Researcher: The target is ribonuclease H from Cyanobacteriota, with this sequence: MPAFSDIDSIYTDGACSGNPGPGGWGSVIYFKDGSCHEIGGFVPQTTNNRMELQAAIAILELLQDQPLPKTIPLYTDSEYVKNGITKWLAGWKRKGWKTAKGKAVLNQDLWQQLDQLNDATIDWRYIRAHGGHEGNERCDQIARAFSQYQTPDLHQITPSTMPDSPEVNQHPPDHAEHPASESRISHLQDLVETLEIADHIAKEGYLISSSELADLMAVHANAVTSRGDEWVWRNWLISRVRREGNQILWQLERLNS

The starting minibinder is: MLTPSEAEEIVEEAYEAFGGAKAGEVSLSEFRLFLRAYGYAEDLTPEEIEELYRQYEEYARRQ

Structure prediction before any mutation:
Amino acid sequence: MPAFSDIDSIYTDGACSGNPGPGGWGSVIYFKDGSCHEIGGFVPQTTNNRMELQAAIAILELLQDQPLPKTIPLYTDSEYVKNGITKWLAGWKRKGWKTAKGKAVLNQDLWQQLDQLNDATIDWRYIRAHGGHEGNERCDQIARAFSQYQTPDLHQITPSTMPDSPEVNQHPPDHAEHPASESRISHLQDLVETLEIADHIAKEGYLISSSELADLMAVHANAVTSRGDEWVWRNWLISRVRREGNQILWQLERLNS
Amino acid sequence: MLTPSEAEEIVEEAYEAFGGAKAGEVSLSEFRLFLRAYGYAEDLTPEEIEELYRQYEEYARRQ
């Protein structure tokens, strides 16, 4: 894998087979030598706008704690993401993520995550869909394949220093291998069990530690503890409730979007 | 049903959200996206949305 300091550009895209409905997201890093690293995931019940945000969040999480170039162009065809990043985010933070009616800003969970990951290194660029950008077309292919219950072949390089992705549904396996039919069924069973566990925790109002939450998400605890006070994972808003000893306790709340 | 006071608050919030954009610089499509992003769209009829947009444009013109 080329070093992350050799990143040339990033593309992101989301798709949803209904709105709401099964969704997918795809993101691609292009390196200066022409190589690439592709990620993506499936979300069973979501919206197009949430998938656009997930694509950006997932790829930016890979960049955490890495040596980066001074500027990384990140391309999106989402006016929703463009307007949020360039116009709305500052006001949402200033007003405590509440609208004039006192309701939480829609998709606050994902916007908070994106805000935590965003910094001056990221040069957000808007492009029109179907405008001839190969990276955008590739991300669209990845996102749509996932939204249609397919597992696209992703070009992934196993880096020695790259952090694990926090998105469990990037693809059934965490690496670029084709599942056997029994392996694919087993991964779907694991997915269902994970979602049922998360939903049960949310319904009962259980509080769980950062390490327990990381286990649920299949990520390192660092990917959990580095987040802000509220953020989304899949269909749940995850919020920091309190500290007990050396542990942060988190709450999950089911989202409707 | 949206009260005049609630409409005014939403209009003012839109003006701030768009950075004080001049009248005509925000399309109805962008305004609908604002309402969706801020969670207002679920509670509004299409007729209320169009009326809010007209009020928004008038508010922006006065600034």

Modeller: All structures, and the effects of every swap, are computed predictions rather than measurements.

Researcher: Take G19Q. In the starting design, our reference, this loop glycine has no lasting contact with the target. What happens?

Modeller: The swap is predicted to strengthen binding, and the mutant becomes the reference. Binder Q19 forms a hydrogen bond to the backbone of target K87. Glutamine probably supplies the reach and the polar tip that glycine lacks.

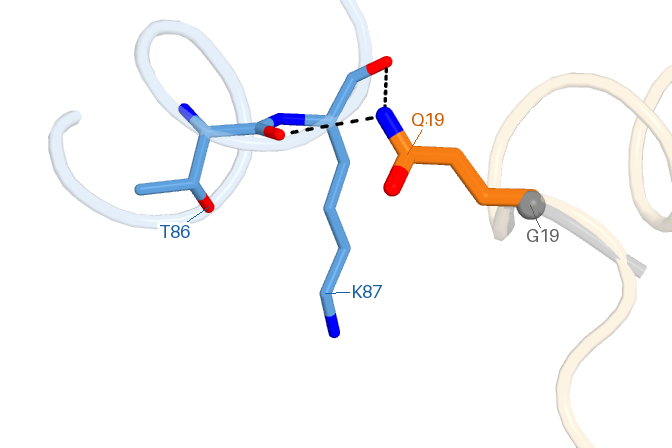
G19Q beside target T86 and K87, with the old side chain in gray, the new one in orange and target residues in blue. These views use one predicted model apiece and draw its polar contacts as dashes; the text follows the consensus of the predictions, so the two can differ.

Researcher: What about Y38Q/D43E? Binder Y38, in helix 2, lies against target W88, W92 and T99 and hydrogen-bonds to W92. Binder D43, in a loop, forms a salt bridge with target K103.

Modeller: Together they are expected to help, and both are kept. Binder Q38 retains the bond to target W92 and the contact with T99, while binder E43 pairs with both target K101 and K103. Elsewhere, binder F34 settles against target W88, and binder Y40 loses a hydrogen bond to target T99. Either repacking around the tryptophans or glutamate's longer reach could contribute, so neither swap gets the credit alone.

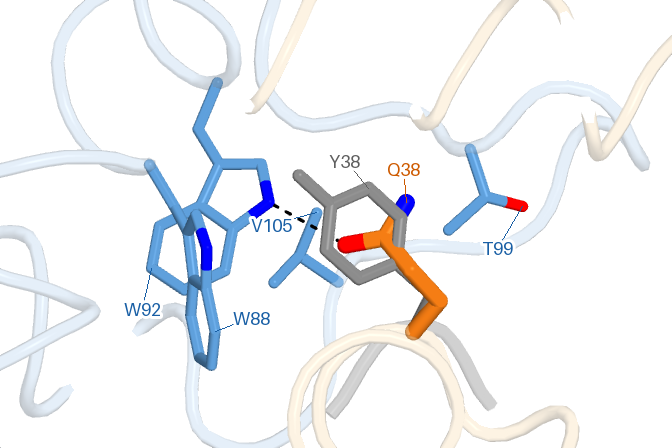
Y38Q with target W88, W92, T99 and V105.

Researcher: Binder E13, in helix 1, rests against target T99 and A100 and hydrogen-bonds to the A100 backbone. How does E13L fare?

Modeller: Predicted binding is far weaker, so E13 stays. The mutant cannot be placed reliably on the target, leaving its contacts unknown. A leucine side chain cannot form that hydrogen bond, which may account for the loss.

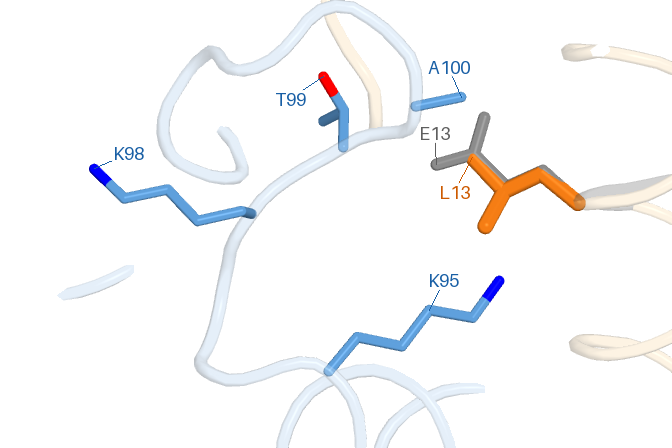
E13L laid onto the earlier design's pose, with target K95, K98, T99 and A100.

Researcher: And E43Q? The binder's loop glutamate has salt bridges to target K101 and K103.

Modeller: Binding is expected to stay about the same, and the reference keeps E43. Glutamine only grazes the two lysines. These salt bridges seem to add little, perhaps because water competes well for such flexible charged groups.

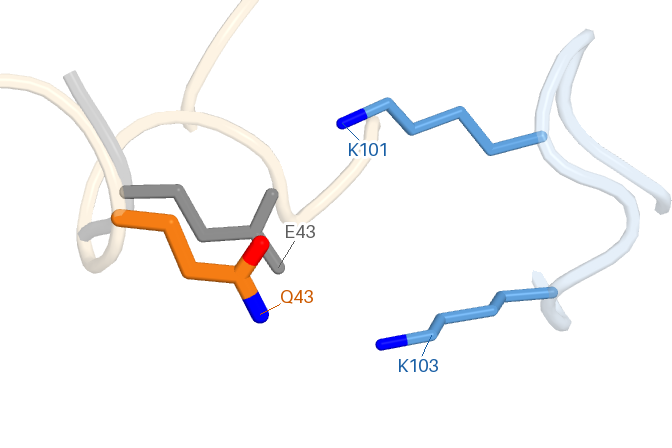
E43Q with target K101 and K103.

Researcher: What does E13F do, in place of the binder glutamate that touches target T99 and bonds to the A100 backbone?

Modeller: It is predicted to weaken binding greatly and is dropped. No dependable arrangement of the complex emerges. Phenylalanine and leucine differ in shape, but neither side chain offers a hydrogen-bond acceptor like glutamate's, suggesting that hydrophobic bulk cannot replace this polar contact.

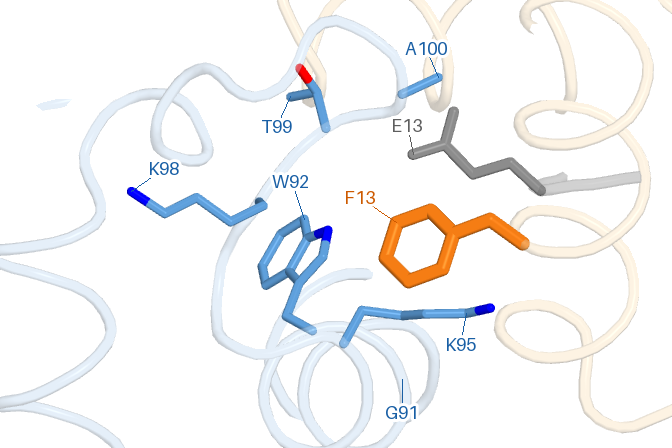
E13F among target G91, W92, K95, K98, T99 and A100.

Researcher: R36E reverses a charge in binder helix 2, where the arginine only brushes target N49 and L106. What is the effect?

Modeller: Predicted binding improves, and E36 joins the reference. The glutamate also makes only glancing contact with those two residues, so direct contacts do not explain the gain. Removing a positive charge near a lysine-rich target surface is one possible reason.

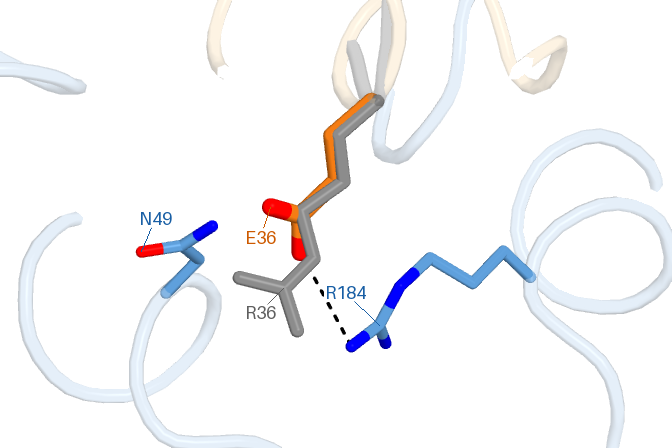
R36E near target N49 and R184, with the old binder laid onto the new pose.

Researcher: How about L2M? This leucine, in the binder's N-terminal loop, just skims target K101.

Modeller: There is no appreciable change in predicted binding, so L2 remains. Methionine finds no consistent partner on the target, and the position is probably too peripheral for this exchange to matter.

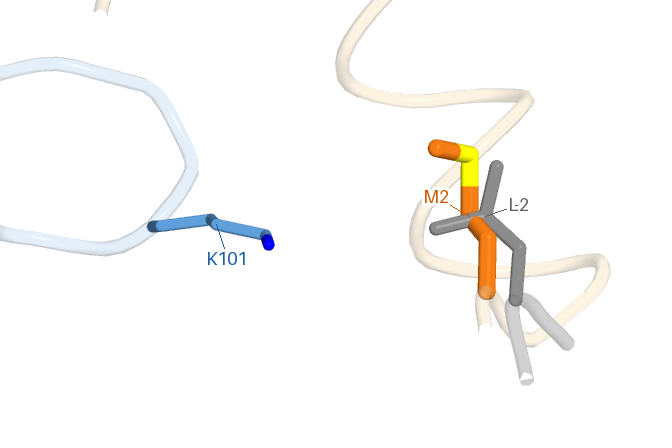
L2M with target K101.

Researcher: Consider E13Y/F18V, both in binder helix 1. E13 touches target A100 and bonds to its backbone, while binder F18 leans on target K87 and W88.

Modeller: The pair is expected to hurt badly, and neither swap is kept. Binder Y13 lies against target K95, T99 and A100 and bonds to the K98 backbone instead, while binder V18 hardly reaches target W88. Binder E16 gains a backbone hydrogen bond with target R94. However, binder Q19 and Q38 lose their bonds to target K87 and W92, and binder Y40 comes away from target T99. The other swaps at position 13 make losing glutamate a likely cause, but valine's share cannot be separated out.

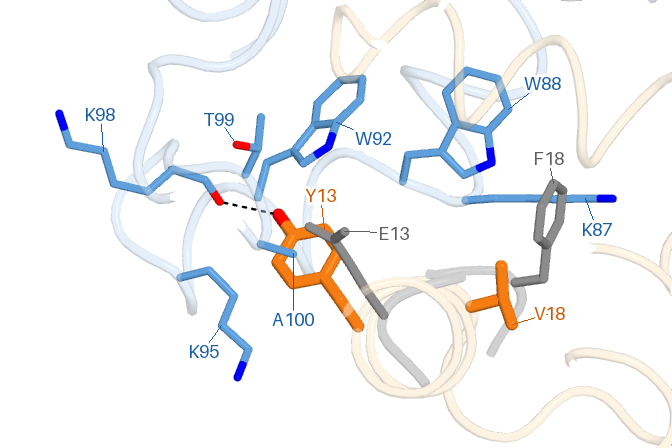
E13Y/F18V with target K87, W88, W92, K95, K98, T99 and A100.

Researcher: Binder Q38 hydrogen-bonds to target W92 and touches T99. What comes of Q38F?

Modeller: The mutant is about level with the reference in predicted binding, so Q38 stays. The ring sits against target W88, W92 and T99, and binder Y40 regains its bond to T99. At target K87, binder Q19 trades its hydrogen bond for packing, and binder F18 loses contact. Added aromatic packing may roughly offset what is lost.

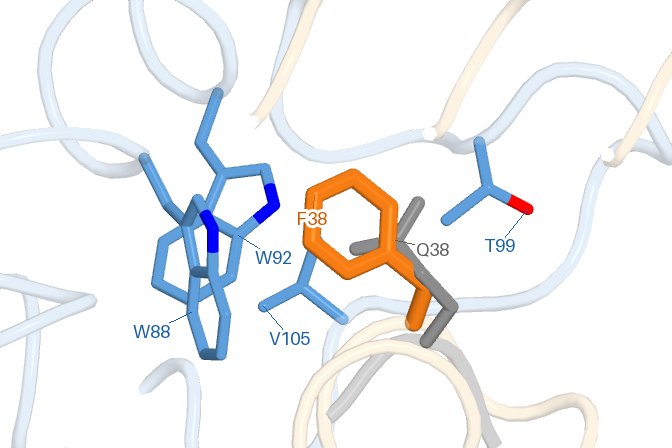
Q38F with target W88, W92, T99 and V105.

Researcher: What about E16L/A37E? Binder E16, in helix 1, forms salt bridges with target R94 and K95. Binder A37, in helix 2, nestles against target W88 and W92, and its backbone hydrogen-bonds to that of target L106.

Modeller: This combination is predicted to weaken binding sharply, and the reference is unchanged. The binder's placement is too uncertain to read contacts from. Leucine cannot form the salt bridges, and glutamate brings bulk and charge to a snug hydrophobic spot. Either or both could be responsible.

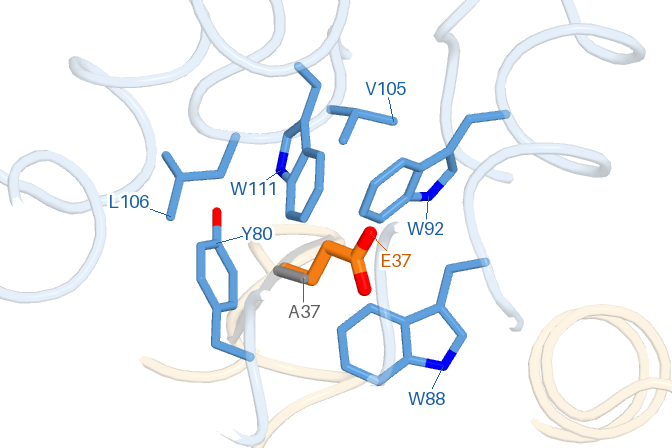
A37E laid onto the earlier design's pose, with target Y80, W88, W92, V105, L106 and W111.

Researcher: E42R reverses the charge of a binder loop residue with no regular target contact. How does it compare?

Modeller: It is expected to make little difference and is not adopted. Arginine finds no stable partner either, so the charge at this position seems unimportant.

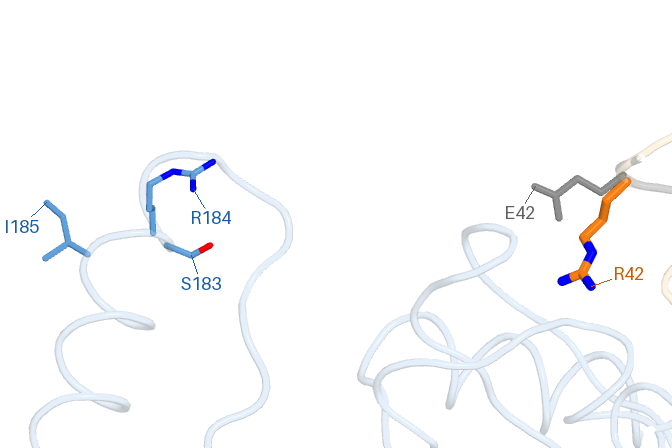
E42R with target S183, R184 and I185.

Researcher: Binder L33, in helix 2, presses against target E79 and W88. What happens with L33A?

Modeller: It is predicted to strengthen binding, making this mutant the reference. Binder A33 now meets target Y80, and binder S29 gains a hydrogen bond to target E79. Binder E9 and Q19 pick up packing against target A100 and K87, respectively. In exchange, target K87 loses its contact with binder F18 and its salt bridge with binder E30, and binder Y40 loses its bond to the target A100 backbone. Such scattered changes suggest that the smaller side chain lets the binder settle into a better fit.

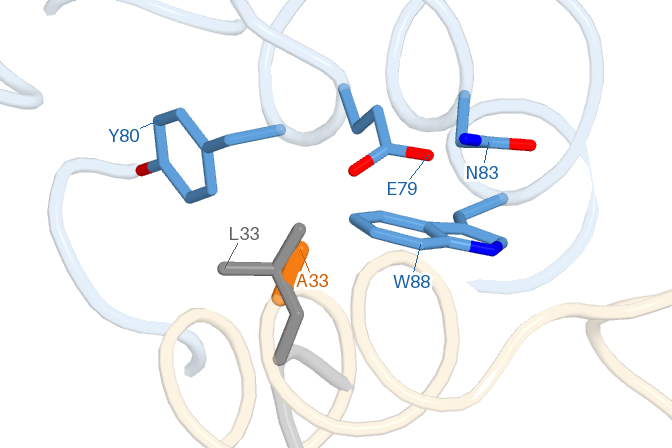
L33A with target E79, Y80, N83 and W88.

Researcher: And E30N? Binder E30, in helix 2, hydrogen-bonds to target N83 and lies against target E79, which carries the same charge.

Modeller: That swap is expected to hurt, so E30 is retained. Asparagine keeps the bond to target N83 and adds a backbone hydrogen bond with E79. Farther off, binder Q19 stops packing against target K87, and binder E43 loses its salt bridge to target K103. Relieving the like-charge contact apparently does not repay the wider shift, though the cause is uncertain.

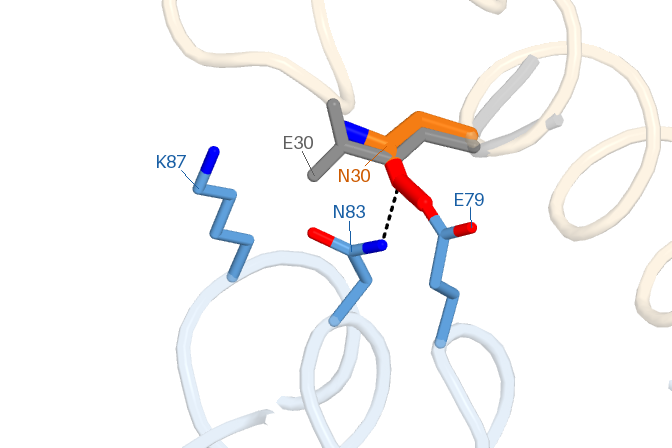
E30N with target E79, N83 and K87.

Researcher: Binder F34, also in helix 2, rests on target W88. What does F34A do?

Modeller: Predicted binding falls steeply, and F34 stays. The mutant has no well-defined position on the target. Alanine is probably too short to cover the tryptophan, and the missing ring may also have supported the binder's own fold.

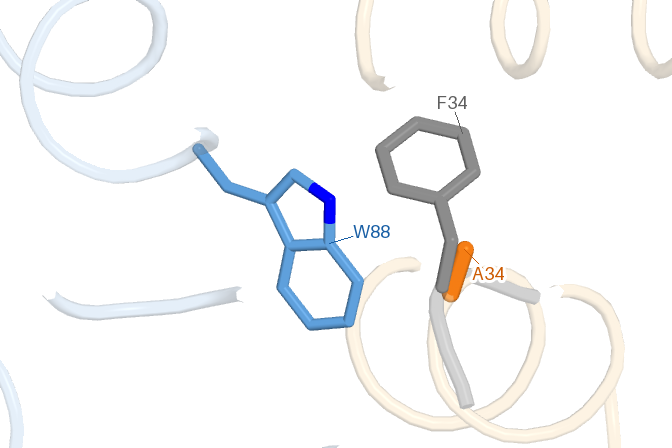
F34A with target W88.

Researcher: How does Y40E turn out? This binder loop tyrosine lies along target T99 and K101.

Modeller: It is predicted to weaken binding by a large margin and is set aside. Binder E40 touches target T99 and hydrogen-bonds to it and to the A100 backbone, but does not reach K101. Binder Q38 gains packing with target W92, while three contacts that arrived with L33A disappear: binder E9, Q19 and S29 with target A100, K87 and E79. The new hydrogen bonds seem a poor substitute for the ring's broad surface.

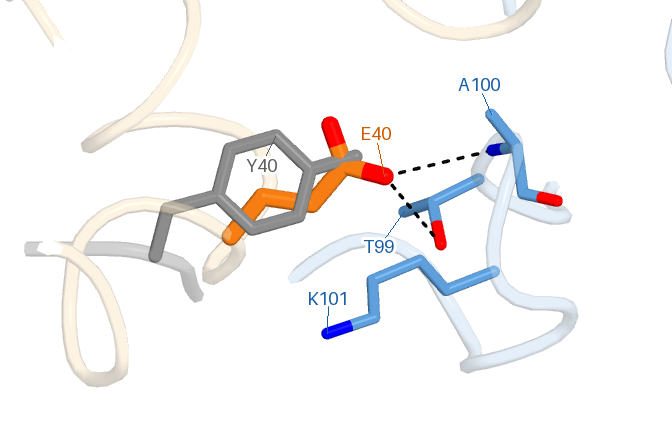
Y40E with target T99, A100 and K101.

Researcher: What about S5E, at a serine in binder helix 1 with no persistent target contact?

Modeller: The prediction is essentially unchanged, and S5 remains. Glutamate does not engage the target either, so extra negative charge alone does not appear to help.

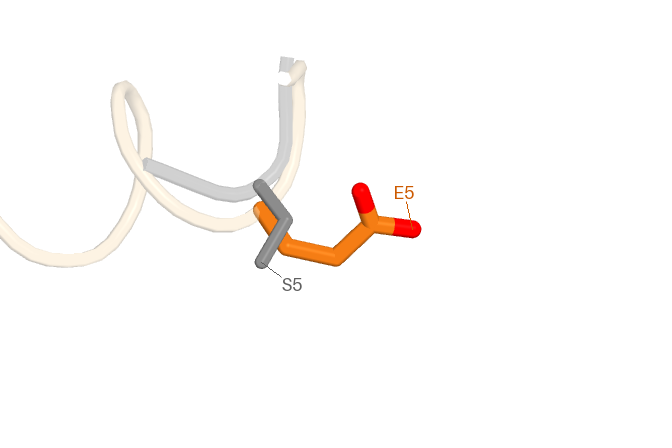
S5E, with no target residue close enough to be drawn.

Researcher: Binder A17, in helix 1, lightly touches target K87 and W88. What follows from A17G?

Modeller: Expected binding holds about steady, and the reference keeps A17. Glycine makes the same faint contacts, although binder Q19 loses its packing against target K87. The alanine methyl group probably contributes little.

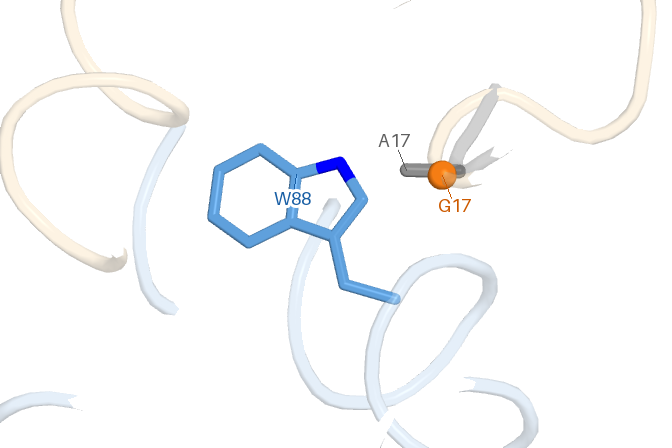
A17G with target W88.

Researcher: In the current reference, binder E36 hydrogen-bonds to target N49. What does E36D change?

Modeller: It is predicted to be roughly neutral, so E36 stays. The shorter aspartate only grazes target N49 and L106, and binder E43 loses its salt bridge to target K103. The N49 bond therefore looks dispensable. Having an acid here instead of arginine may matter more than its exact reach.

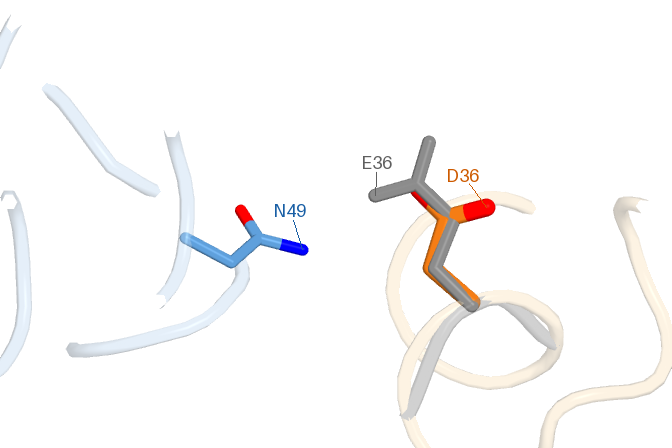
E36D with target N49.

Researcher: Which design comes out best overall?

Modeller: The one carrying G19Q/L33A/R36E/Y38Q/D43E. It is predicted to bind far better than the starting design, with a confidently modelled interface. Its sequence is: MLTPSEAEEIVEEAYEAFQGAKAGEVSLSEFRAFLEAQGYAEELTPEEIEELYRQYEEYARRQ

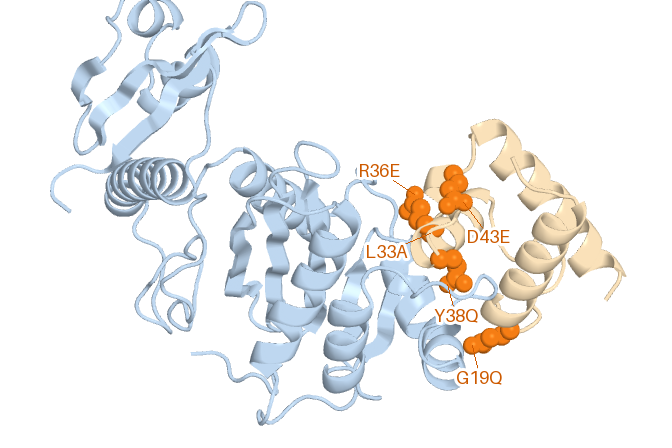
The whole final complex, with the target in pale blue, the binder in pale orange and side chains that differ from the start as orange spheres.

Researcher: What does this target want from a binder?

Modeller: The predictions favor a helix fitted closely to target Y80, W88 and W92, with a large aromatic at binder position 34 and a small alanine at 33. Binder A37 and F18 also pack there, though each changes only alongside another swap, so their individual importance is uncertain. Binder position 38 accepts glutamine or phenylalanine.

Along the target loop from T99 to K101, they favor binder E13, bonded to the target A100 backbone, and the ring of binder Y40. Around these, they prefer binder Q19 reaching the target K87 backbone, binder E30 beside target N83, and an acid at binder position 36. Binder E16 pairs with target R94 and K95 and is prudent to keep, whereas the salt bridges from binder position 43 seem optional. The swaps at binder positions 2, 5, 17 and 42 change little.

On the binder, the predictions argue against hydrophobic or aromatic residues at 13, trimming F34 to alanine, exchanging Y40 for an acid, asparagine at 30, and combining leucine at 16 with glutamate at 37.